# Designing an antibody Fv against a bacterial immunity protein

The target is a contact-dependent growth inhibition system immunity protein from Streptomycetaceae.

Target sequence: MTRPVNRGRSIEELERERSPAPPADATRLVAAVHALRCQPIGELTVEAMRLLIRQDVGLRYLLPMAVELLQENPLAEGDLYPGDLLSAALSRDPAVWNKSPELRQVLCVIVSELVVVPPTLQEVIKQFRTASRCPGTAVAGGGVRSVGS

Starting Fv, each chain numbered sequentially: VH: EVQLQESGPSLVKPSQTLSLTCSVTGDLIIYFVWSWIRKFPGNKLEYMGYIDGGGSTDYHPSLKSRISITRDTSKNQYYLQLNSVTTEDTATYYCASRLRGVWGAGTTVTVSS VL: DIVLTQSPATLSVTPGDSVSLSCRASQSVSFFLHWYQQKSHESPRLLIKYASWLASGIPSRFSGSGSGTDFTLSINSVETEDFGMYFCQQIVTDLWTFGGGTKLEIK

The two are predicted to dock like this:
Amino acid sequence: MTRPVNRGRSIEELERERSPAPPADATRLVAAVHALRCQPIGELTVEAMRLLIRQDVGLRYLLPMAVELLQENPLAEGDLYPGDLLSAALSRDPAVWNKSPELRQVLCVIVSELVVVPPTLQEVIKQFRTASRCPGTAVAGGGVRSVGS
Amino acid sequence: EVQLQESGPSLVKPSQTLSLTCSVTGDLIIYFVWSWIRKFPGNKLEYMGYIDGGGSTDYHPSLKSRISITRDTSKNQYYLQLNSVTTEDTATYYCASRLRGVWGAGTTVTVSS
Amino acid sequence: DIVLTQSPATLSVTPGDSVSLSCRASQSVSFFLHWYQQKSHESPRLLIKYASWLASGIPSRFSGSGSGTDFTLSINSVETEDFGMYFCQQIVTDLWTFGGGTKLEIK
Repeated sequence: MTRPVNRGRSIEELERERSPAPPADATRLVAAVHALRCQPIGELTVEAMRLLIRQDVGLRYLLPMAVELLQENPLAEGDLYPGDLLSAALSRDPAVWNKSPELRQVLCVIVSELVVVPPTLQEVIKQFRTASRCPGTAVAGGGVRSVGS
Repeated sequence: EVQLQESGPSLVKPSQTLSLTCSVTGDLIIYFVWSWIRKFPGNKLEYMGYIDGGGSTDYHPSLKSRISITRDTSKNQYYLQLNSVTTEDTATYYCASRLRGVWGAGTTVTVSS
Repeated sequence: DIVLTQSPATLSVTPGDSVSLSCRASQSVSFFLHWYQQKSHESPRLLIKYASWLASGIPSRFSGSGSGTDFTLSINSVETEDFGMYFCQQIVTDLWTFGGGTKLEIK
């Protein structure tokens, strides 16, 4: 399910909820999250999306954007390692994906097409496939399971 | 960003083996699944098969006895072999990224004596 | 095998017309259906993913709808660059299948 979202708006605007300025002694993470909530979502970098998604911020608006980007490049890299955005998305609580079953199924397709998995992604992909009941991967000799049956 | 380019002969004689190369830039072939697809005269498309990053393949049932898809990860290339061709194998052959839906430009192969 | 049947085979229109192209699957493919455009002497270009997701760089006059067995590609206000072949593709089975295509041509 795709819905139009005005990508010129920030998470703060889309949620209709302003955050107070962080305290002077706030961690770098808290300050960064506050600043990024004020940026238009269409201007967020891969790293900004990874950070916000990891912190469960703005998921309603960011997960569709992230899945769209991951369809184009599953190994999109923020500041940490190739695929760190994918890792942030896949490691969300299953309840998040129950609210977005079509996005969950697209992620199943994406991970099924990423065959030789970098070590940094192996466990999170395994856990996601199990929790989401993703169909199996293609194998030689006809033991193939499809993604949409 | 990802680009695929087919290369190989444009003319092959009946009973010979058709061999094509797909050169991939912008992605490493070891991570993904890669397809061969052909378009016959008359615009009918046929999915011939795929090879994945681990080397596993699957092929259209009508082609299984004479098709082989292989790869060379050091060259970032994958290949099509189609044995014992007939004039019915005349088509434009495409390589494609399975996930991204990106196709090469295609190469037309005529099977004729 | 999942058979995809596209109709009509040929659609003749004047630029500015709005059109709908049909793809019908022999069994449910859920939302796992893509649409491609192919112009003469070009490779196929992905237009619509997963029945309704507009692919990157594709003009908003293109849209897709449907699920299960009945799917529609719509073009609002056809432009001269839109003439060519349109194919649907299912991605449910490991070995994918394509529809027979619809040719969109100038009237």

Every structure and binding outcome here is computed, not measured.

## Trial 1: light-chain Tyr50 to Ile, Ser52 to Gln, Val92 to Phe

Q: Light-chain Tyr50 (CDR-L2) hydrogen-bonds to target Gln71 and touches Val106. Light-chain Val92 bonds to target Val147 backbone to backbone; light-chain Ser52 has no steady partner. What follows?

A: Predicted binding is much weaker, with no reliable pose. Losing tyrosine's ring and hydroxyl may contribute.

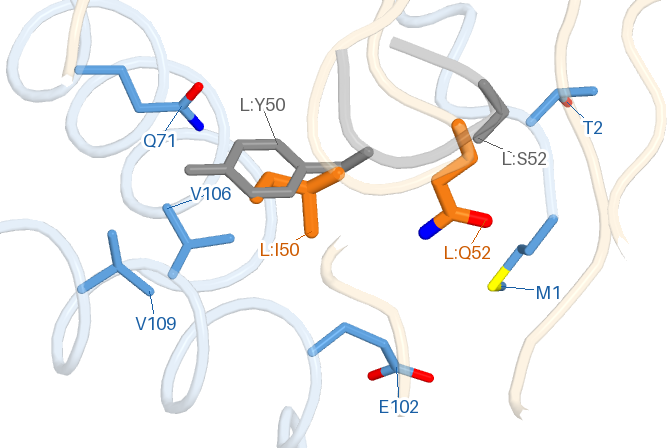
Light-chain Tyr50 to Ile and Ser52 to Gln (old gray, new orange) near target Gln71 and Val106 (blue). Dashes in these pictures mark polar contacts in a single prediction; the description keeps to bonds found in a majority of the models.

## Trial 2: heavy-chain Ile30 to Lys, Phe32 to Tyr; light-chain Phe32 to Leu

Q: In CDR-H1, Ile30 grazes target Val116, and Phe32 covers target Pro74 and Leu114. Light-chain Phe32 meets target Val109, Val147 and Gly148. How does binding respond?

A: The variant is predicted to bind more tightly and becomes the current lead. Heavy-chain Tyr32 keeps the ring's contacts while light-chain Leu32 touches little, leaving the gain unexplained.

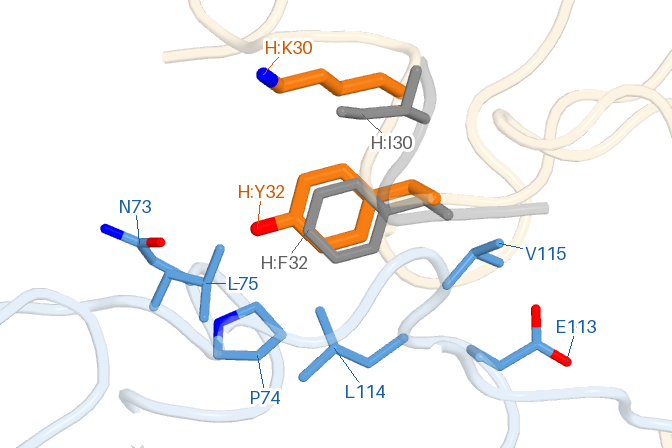
Heavy-chain Phe32 to Tyr and Ile30 to Lys near target Pro74 and Leu114.

## Trial 3: light-chain Phe31 to Tyr, Ser52 to Tyr

Q: Light-chain Phe31 (CDR-L1) lies against target Glu102, Gln105 and Val106, while light-chain Ser52 is free. What do two tyrosines do?

A: Much weaker binding is predicted. They touch target Glu102 and Thr2 respectively, but CDR-H1 loses target Leu75, Leu114 and Pro118, perhaps a costly loss of hydrophobic packing.

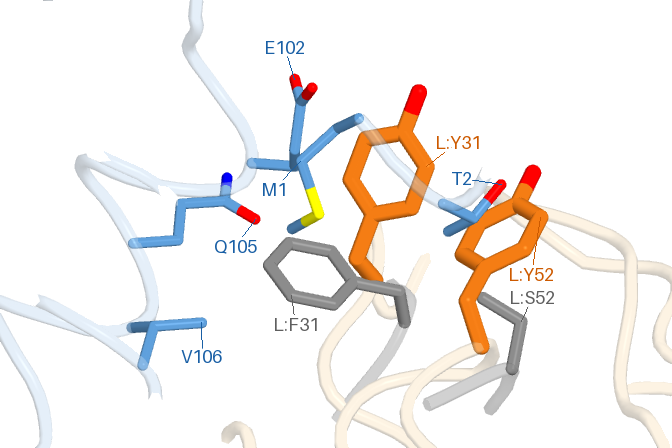
Light-chain Phe31 to Tyr and Ser52 to Tyr near target Thr2 and Glu102.

## Trial 4: heavy-chain Arg100 to Phe; light-chain Asp94 to Trp

Q: Heavy-chain Arg100 (CDR-H3) hydrogen-bonds to target Glu72's backbone; light-chain Asp94 (CDR-L3) salt-bridges target Arg145. How do aromatics compare?

A: Predicted binding is about the same, so the current lead stays. Heavy-chain Phe100 meets target Glu72 and Pro74, and light-chain Trp94 reaches target Ser112, Glu113 and Arg145. New packing may offset lost polar bonds.

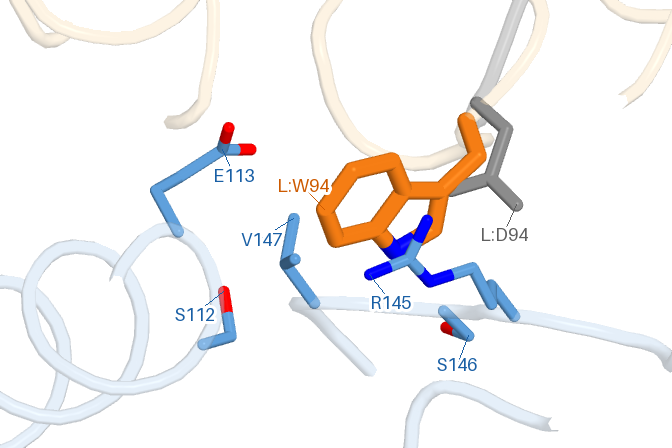
Light-chain Asp94 to Trp near target Ser112, Glu113 and Arg145.

## Trial 5: heavy-chain Val33 to Thr, Asp58 to Tyr; light-chain Asp94 to Gln

Q: Heavy-chain Val33 touches target Glu113, heavy-chain Asp58 (CDR-H2) is free, and light-chain Asp94 pairs with target Arg145. What happens?

A: This variant is predicted to bind more weakly. Heavy-chain Thr33 hydrogen-bonds to target Glu113, but the light-chain salt bridge disappears and heavy-chain Tyr31 loses contacts. No single cause stands out.

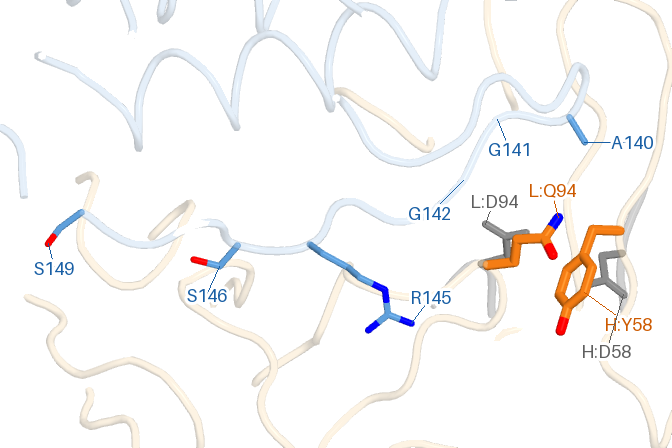
Light-chain Asp94 to Gln and heavy-chain Asp58 to Tyr near target Gly142 and Arg145.

## Trial 6: heavy-chain Tyr50 to Gly, Leu99 to Phe; light-chain Phe31 to Tyr

Q: Heavy-chain Tyr50 grazes target Arg145; heavy-chain Leu99 sits among target Gln71, Pro74, Ile110 and Glu113. Light-chain Phe31 meets the target's Glu102 helix. What is the effect?

A: Modelled binding weakens sharply, and no dependable pose emerges. Phenylalanine might crowd leucine's site, though nothing isolates that change.

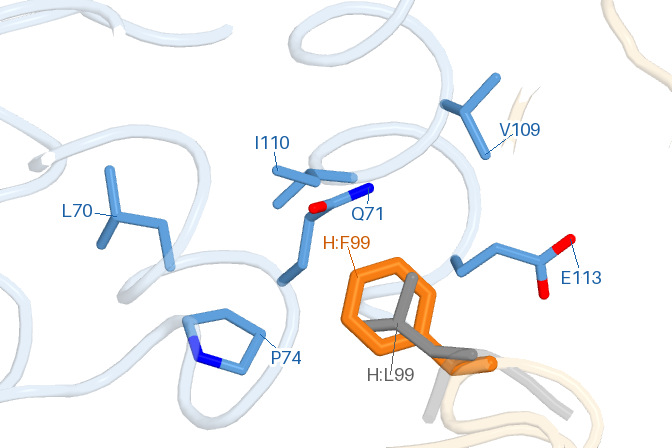
Heavy-chain Leu99 to Phe near target Pro74, Ile110 and Glu113.

## Trial 7: heavy-chain Tyr32 to Ala, Val33 to Leu

Q: Heavy-chain Tyr32 covers target Pro74 and Leu114, and its neighbour Val33 touches target Glu113. What does resizing both do?

A: The design is predicted to bind much more weakly, its placement uncertain. Alanine probably leaves the hydrophobic patch uncovered.

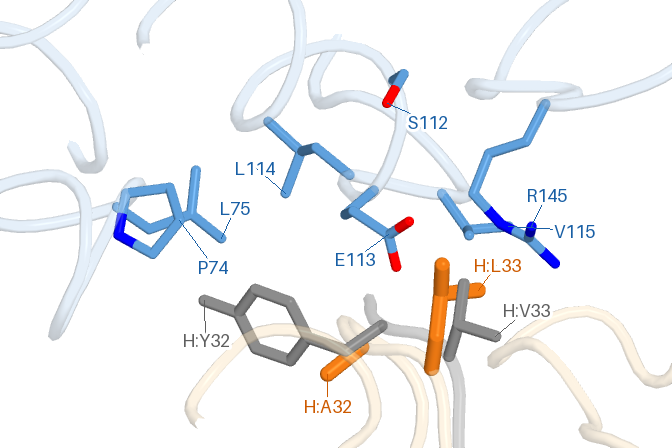
Heavy-chain Tyr32 to Ala and Val33 to Leu, overlaid on the earlier pose, near target Pro74 and Glu113.

## Trial 8: heavy-chain Tyr32 to Ala, Asp58 to Lys; light-chain Ile91 to Lys

Q: Heavy-chain Tyr32 covers that same patch, heavy-chain Asp58 is free, and light-chain Ile91 (CDR-L3) brushes target Val109. What results?

A: Predicted binding is again much weaker, without a settled pose. The missing ring is a shared suspect, though a charge beside valine could also hurt.

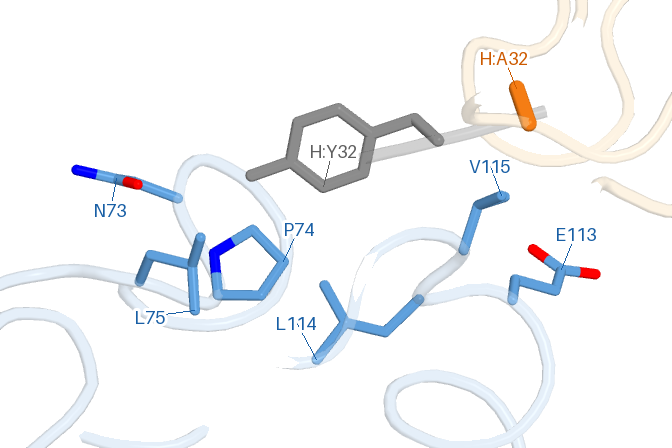
Heavy-chain Tyr32 to Ala near target Pro74 and Leu114.

## Trial 9: heavy-chain Gly54 to Arg; light-chain Trp96 to His

Q: Heavy-chain Gly54 (CDR-H2) skims target Val115 and Val116; light-chain Trp96 lacks a steady partner. How does this pair fare?

A: Tighter binding is predicted, making this the current lead. Heavy-chain Arg54 lies against both valines and hydrogen-bonds to target Val115's backbone. That may explain the gain, although light-chain His96 could act indirectly.

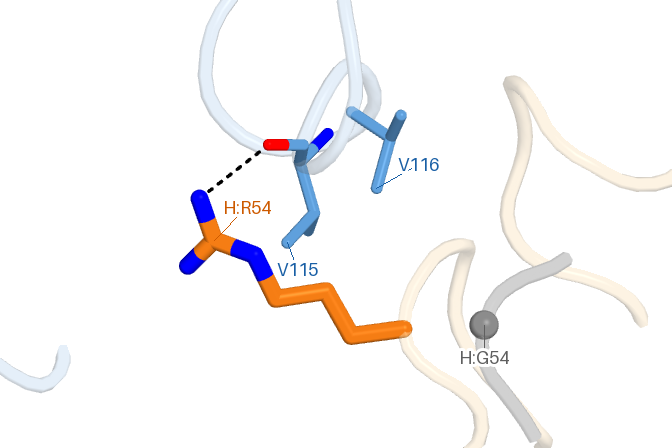
Heavy-chain Gly54 to Arg near target Val115 and Val116.

## Trial 10: heavy-chain Tyr31 to Asp, Arg54 to Trp; light-chain Phe31 to Thr

Q: Heavy-chain Tyr31 touches target Leu75, heavy-chain Arg54 holds those valines, and light-chain Phe31 meets the target's Glu102 helix. What follows?

A: The variant is expected to bind much more weakly and has no trustworthy pose. Aspartate plausibly suits the nonpolar leucine poorly.

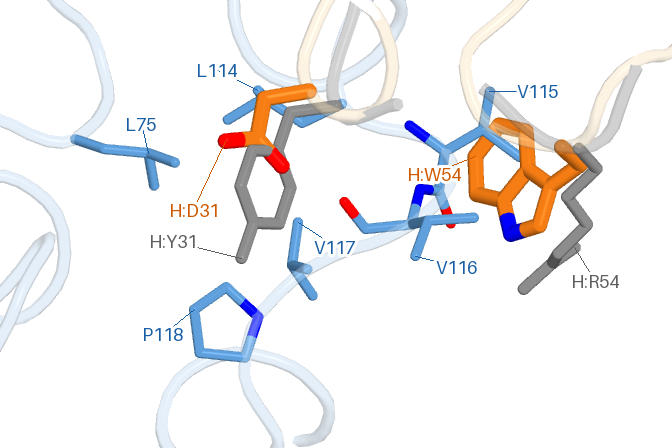
Heavy-chain Arg54 to Trp and Tyr31 to Asp, overlaid on the earlier pose, near target Leu75 and Val115.

## Trial 11: light-chain Ser30 to His, Trp53 to Tyr

Q: Light-chain Ser30 hydrogen-bonds to target Gln105; light-chain Trp53 (CDR-L2) spans target Met1, Val67, Glu68, Leu103 and Val106. What happens?

A: Predicted binding weakens greatly, leaving the pose unresolved. Tyrosine may be too small for this broad surface, or the serine's bond may matter.

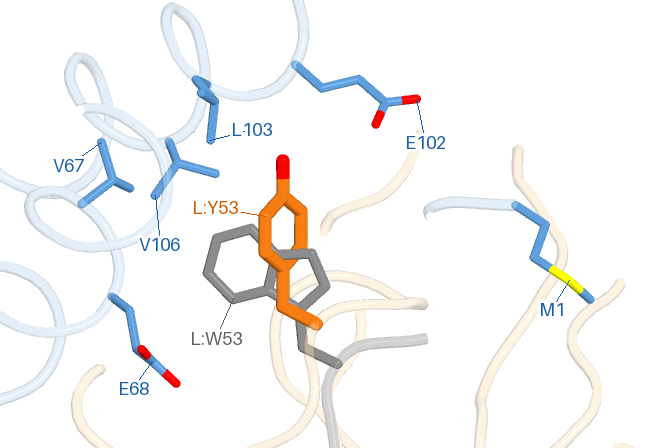
Light-chain Trp53 to Tyr near target Val67, Leu103 and Val106.

## Trial 12: heavy-chain Arg54 to Ile; light-chain Lys49 to Tyr, Ile91 to Val

Q: Heavy-chain Arg54 holds target Val115 and Val116, light-chain framework Lys49 salt-bridges target Glu72, and light-chain Ile91 brushes target Val109. How does binding respond?

A: It is predicted to be roughly unchanged, and the current lead stays. Heavy-chain Ile54 meets target Val115 and light-chain Tyr49 meets target Gln71, so packing may again replace polar bonds.

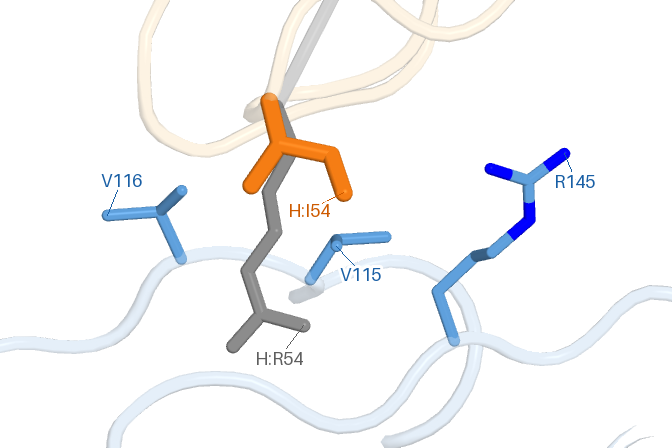
Heavy-chain Arg54 to Ile near target Val115 and Val116.

## Trial 13: heavy-chain Val33 to Gln; light-chain Phe31 to Leu, Ile91 to Phe

Q: Heavy-chain Val33 touches target Glu113, light-chain Phe31 covers target Glu102, Gln105 and Val106, and light-chain Ile91 brushes target Val109. What results?

A: Predicted to bind more tightly, this becomes the current lead. Heavy-chain Gln33 hydrogen-bonds to the backbone of target Ser112 and Glu113, light-chain Phe91 presses against target Val109, and light-chain Leu31 keeps only target Glu102. Glutamine's reach to the helix end and fuller packing may outweigh losses, including heavy-chain Arg98's salt bridge.

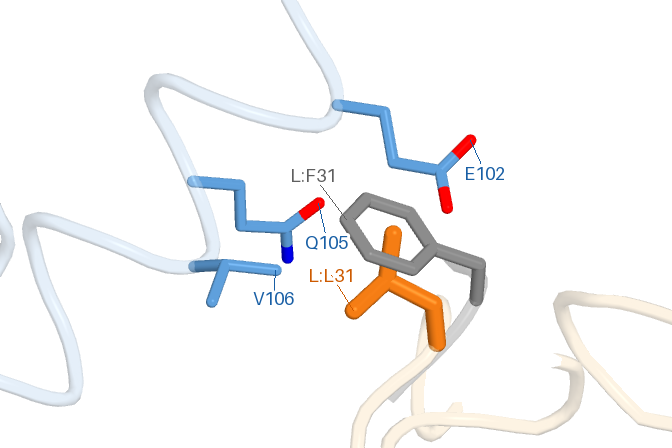
Light-chain Phe31 to Leu near target Glu102, Gln105 and Val106.

## Trial 14: heavy-chain Gly53 to Arg; light-chain Leu32 to Ile

Q: Heavy-chain Gly53 (CDR-H2) skims target Val115 and Val116; light-chain Leu32 rests on target Val109. What is the effect?

A: Much weaker binding is predicted, with no reliable pose. There may be no room for arginine here.

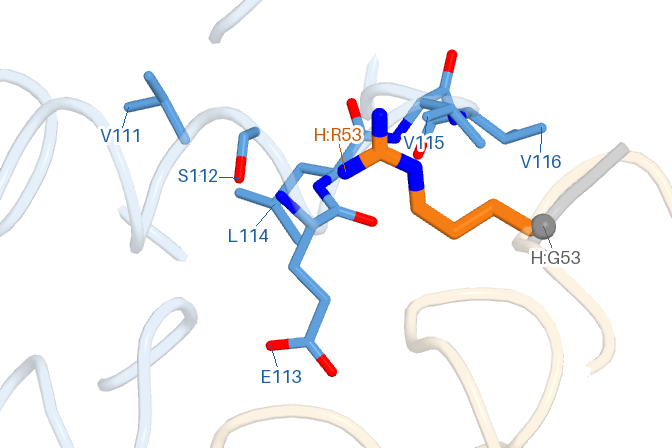
Heavy-chain Gly53 to Arg, overlaid on the earlier pose, near target Val115 and Val116.

## Trial 15: heavy-chain Tyr31 to Lys, Tyr32 to Phe, Leu99 to Lys

Q: These tyrosines cover the target patch around Pro74, Leu75, Leu114 and Pro118; heavy-chain Leu99 touches target Glu113. How do the replacements fare?

A: The variant is predicted to bind much more weakly. Heavy-chain Lys31 misses target Val116 and Pro118, heavy-chain Phe32 loses target Leu75, and heavy-chain Lys99 hydrogen-bonds to target Ser112 without a salt bridge. Reduced packing and an unpaired charge may be responsible.

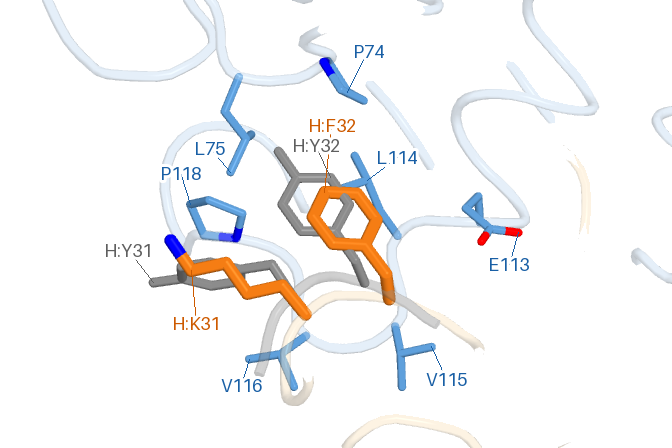
Heavy-chain Tyr31 to Lys and Tyr32 to Phe near target Pro74, Leu75 and Pro118.

## Trial 16: heavy-chain Lys30 to Arg, Arg54 to Ala; light-chain Phe91 to Arg

Q: Heavy-chain Lys30 grazes target Val116, heavy-chain Arg54 bonds to target Val115, and light-chain Phe91 covers target Val109. What follows?

A: Predicted binding is much weaker, although light-chain Arg91 salt-bridges target Glu113. Heavy-chain Arg30 and Ala54 hardly reach the target, and lost packing on its valines probably outweighs the new charge pair.

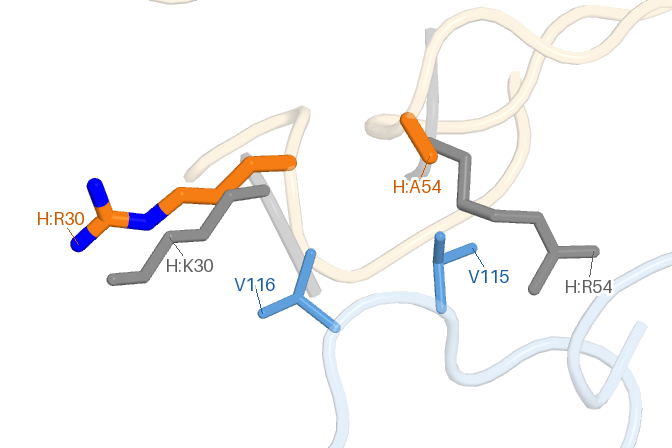
Heavy-chain Arg54 to Ala and Lys30 to Arg near target Val115 and Val116.

## The final design

The best design carries the changes from trials 2, 9 and 13 and is predicted to bind much more tightly than the start.

Final Fv: VH: EVQLQESGPSLVKPSQTLSLTCSVTGDLIKYYQWSWIRKFPGNKLEYMGYIDGRGSTDYHPSLKSRISITRDTSKNQYYLQLNSVTTEDTATYYCASRLRGVWGAGTTVTVSS VL: DIVLTQSPATLSVTPGDSVSLSCRASQSVSLLLHWYQQKSHESPRLLIKYASWLASGIPSRFSGSGSGTDFTLSINSVETEDFGMYFCQQFVTDLHTFGGGTKLEIK

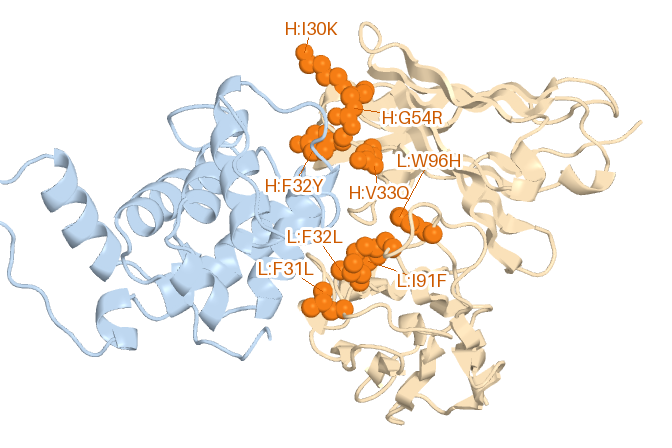
The final complex, with the target pale blue, the binder pale orange and changed side chains as orange spheres.

## What this target wants

Because changes came in groups, individual preferences are inferences. The predictions favor aromatics at heavy-chain 31 and 32, over the hydrophobic target loops around Leu75 and Leu114. They also favor long hydrogen-bond donors, heavy-chain Gln33 and Arg54, reaching the target backbone at Ser112, Glu113 and Val115. Heavy-chain Leu99 and Arg100 add packing and a salt bridge at target Glu113.

Against the target helices, the predictions favor the large rings of light-chain Tyr50 and Trp53, with nonpolar light-chain Leu32 and Phe91 on target Val109. Light-chain Ser30 and Lys49 supply polar bonds.

They disfavor designs that shrink heavy-chain Tyr32 or light-chain Tyr50 or Trp53, enlarge heavy-chain Gly53, or put charges at heavy-chain 31 or 99 or light-chain 91.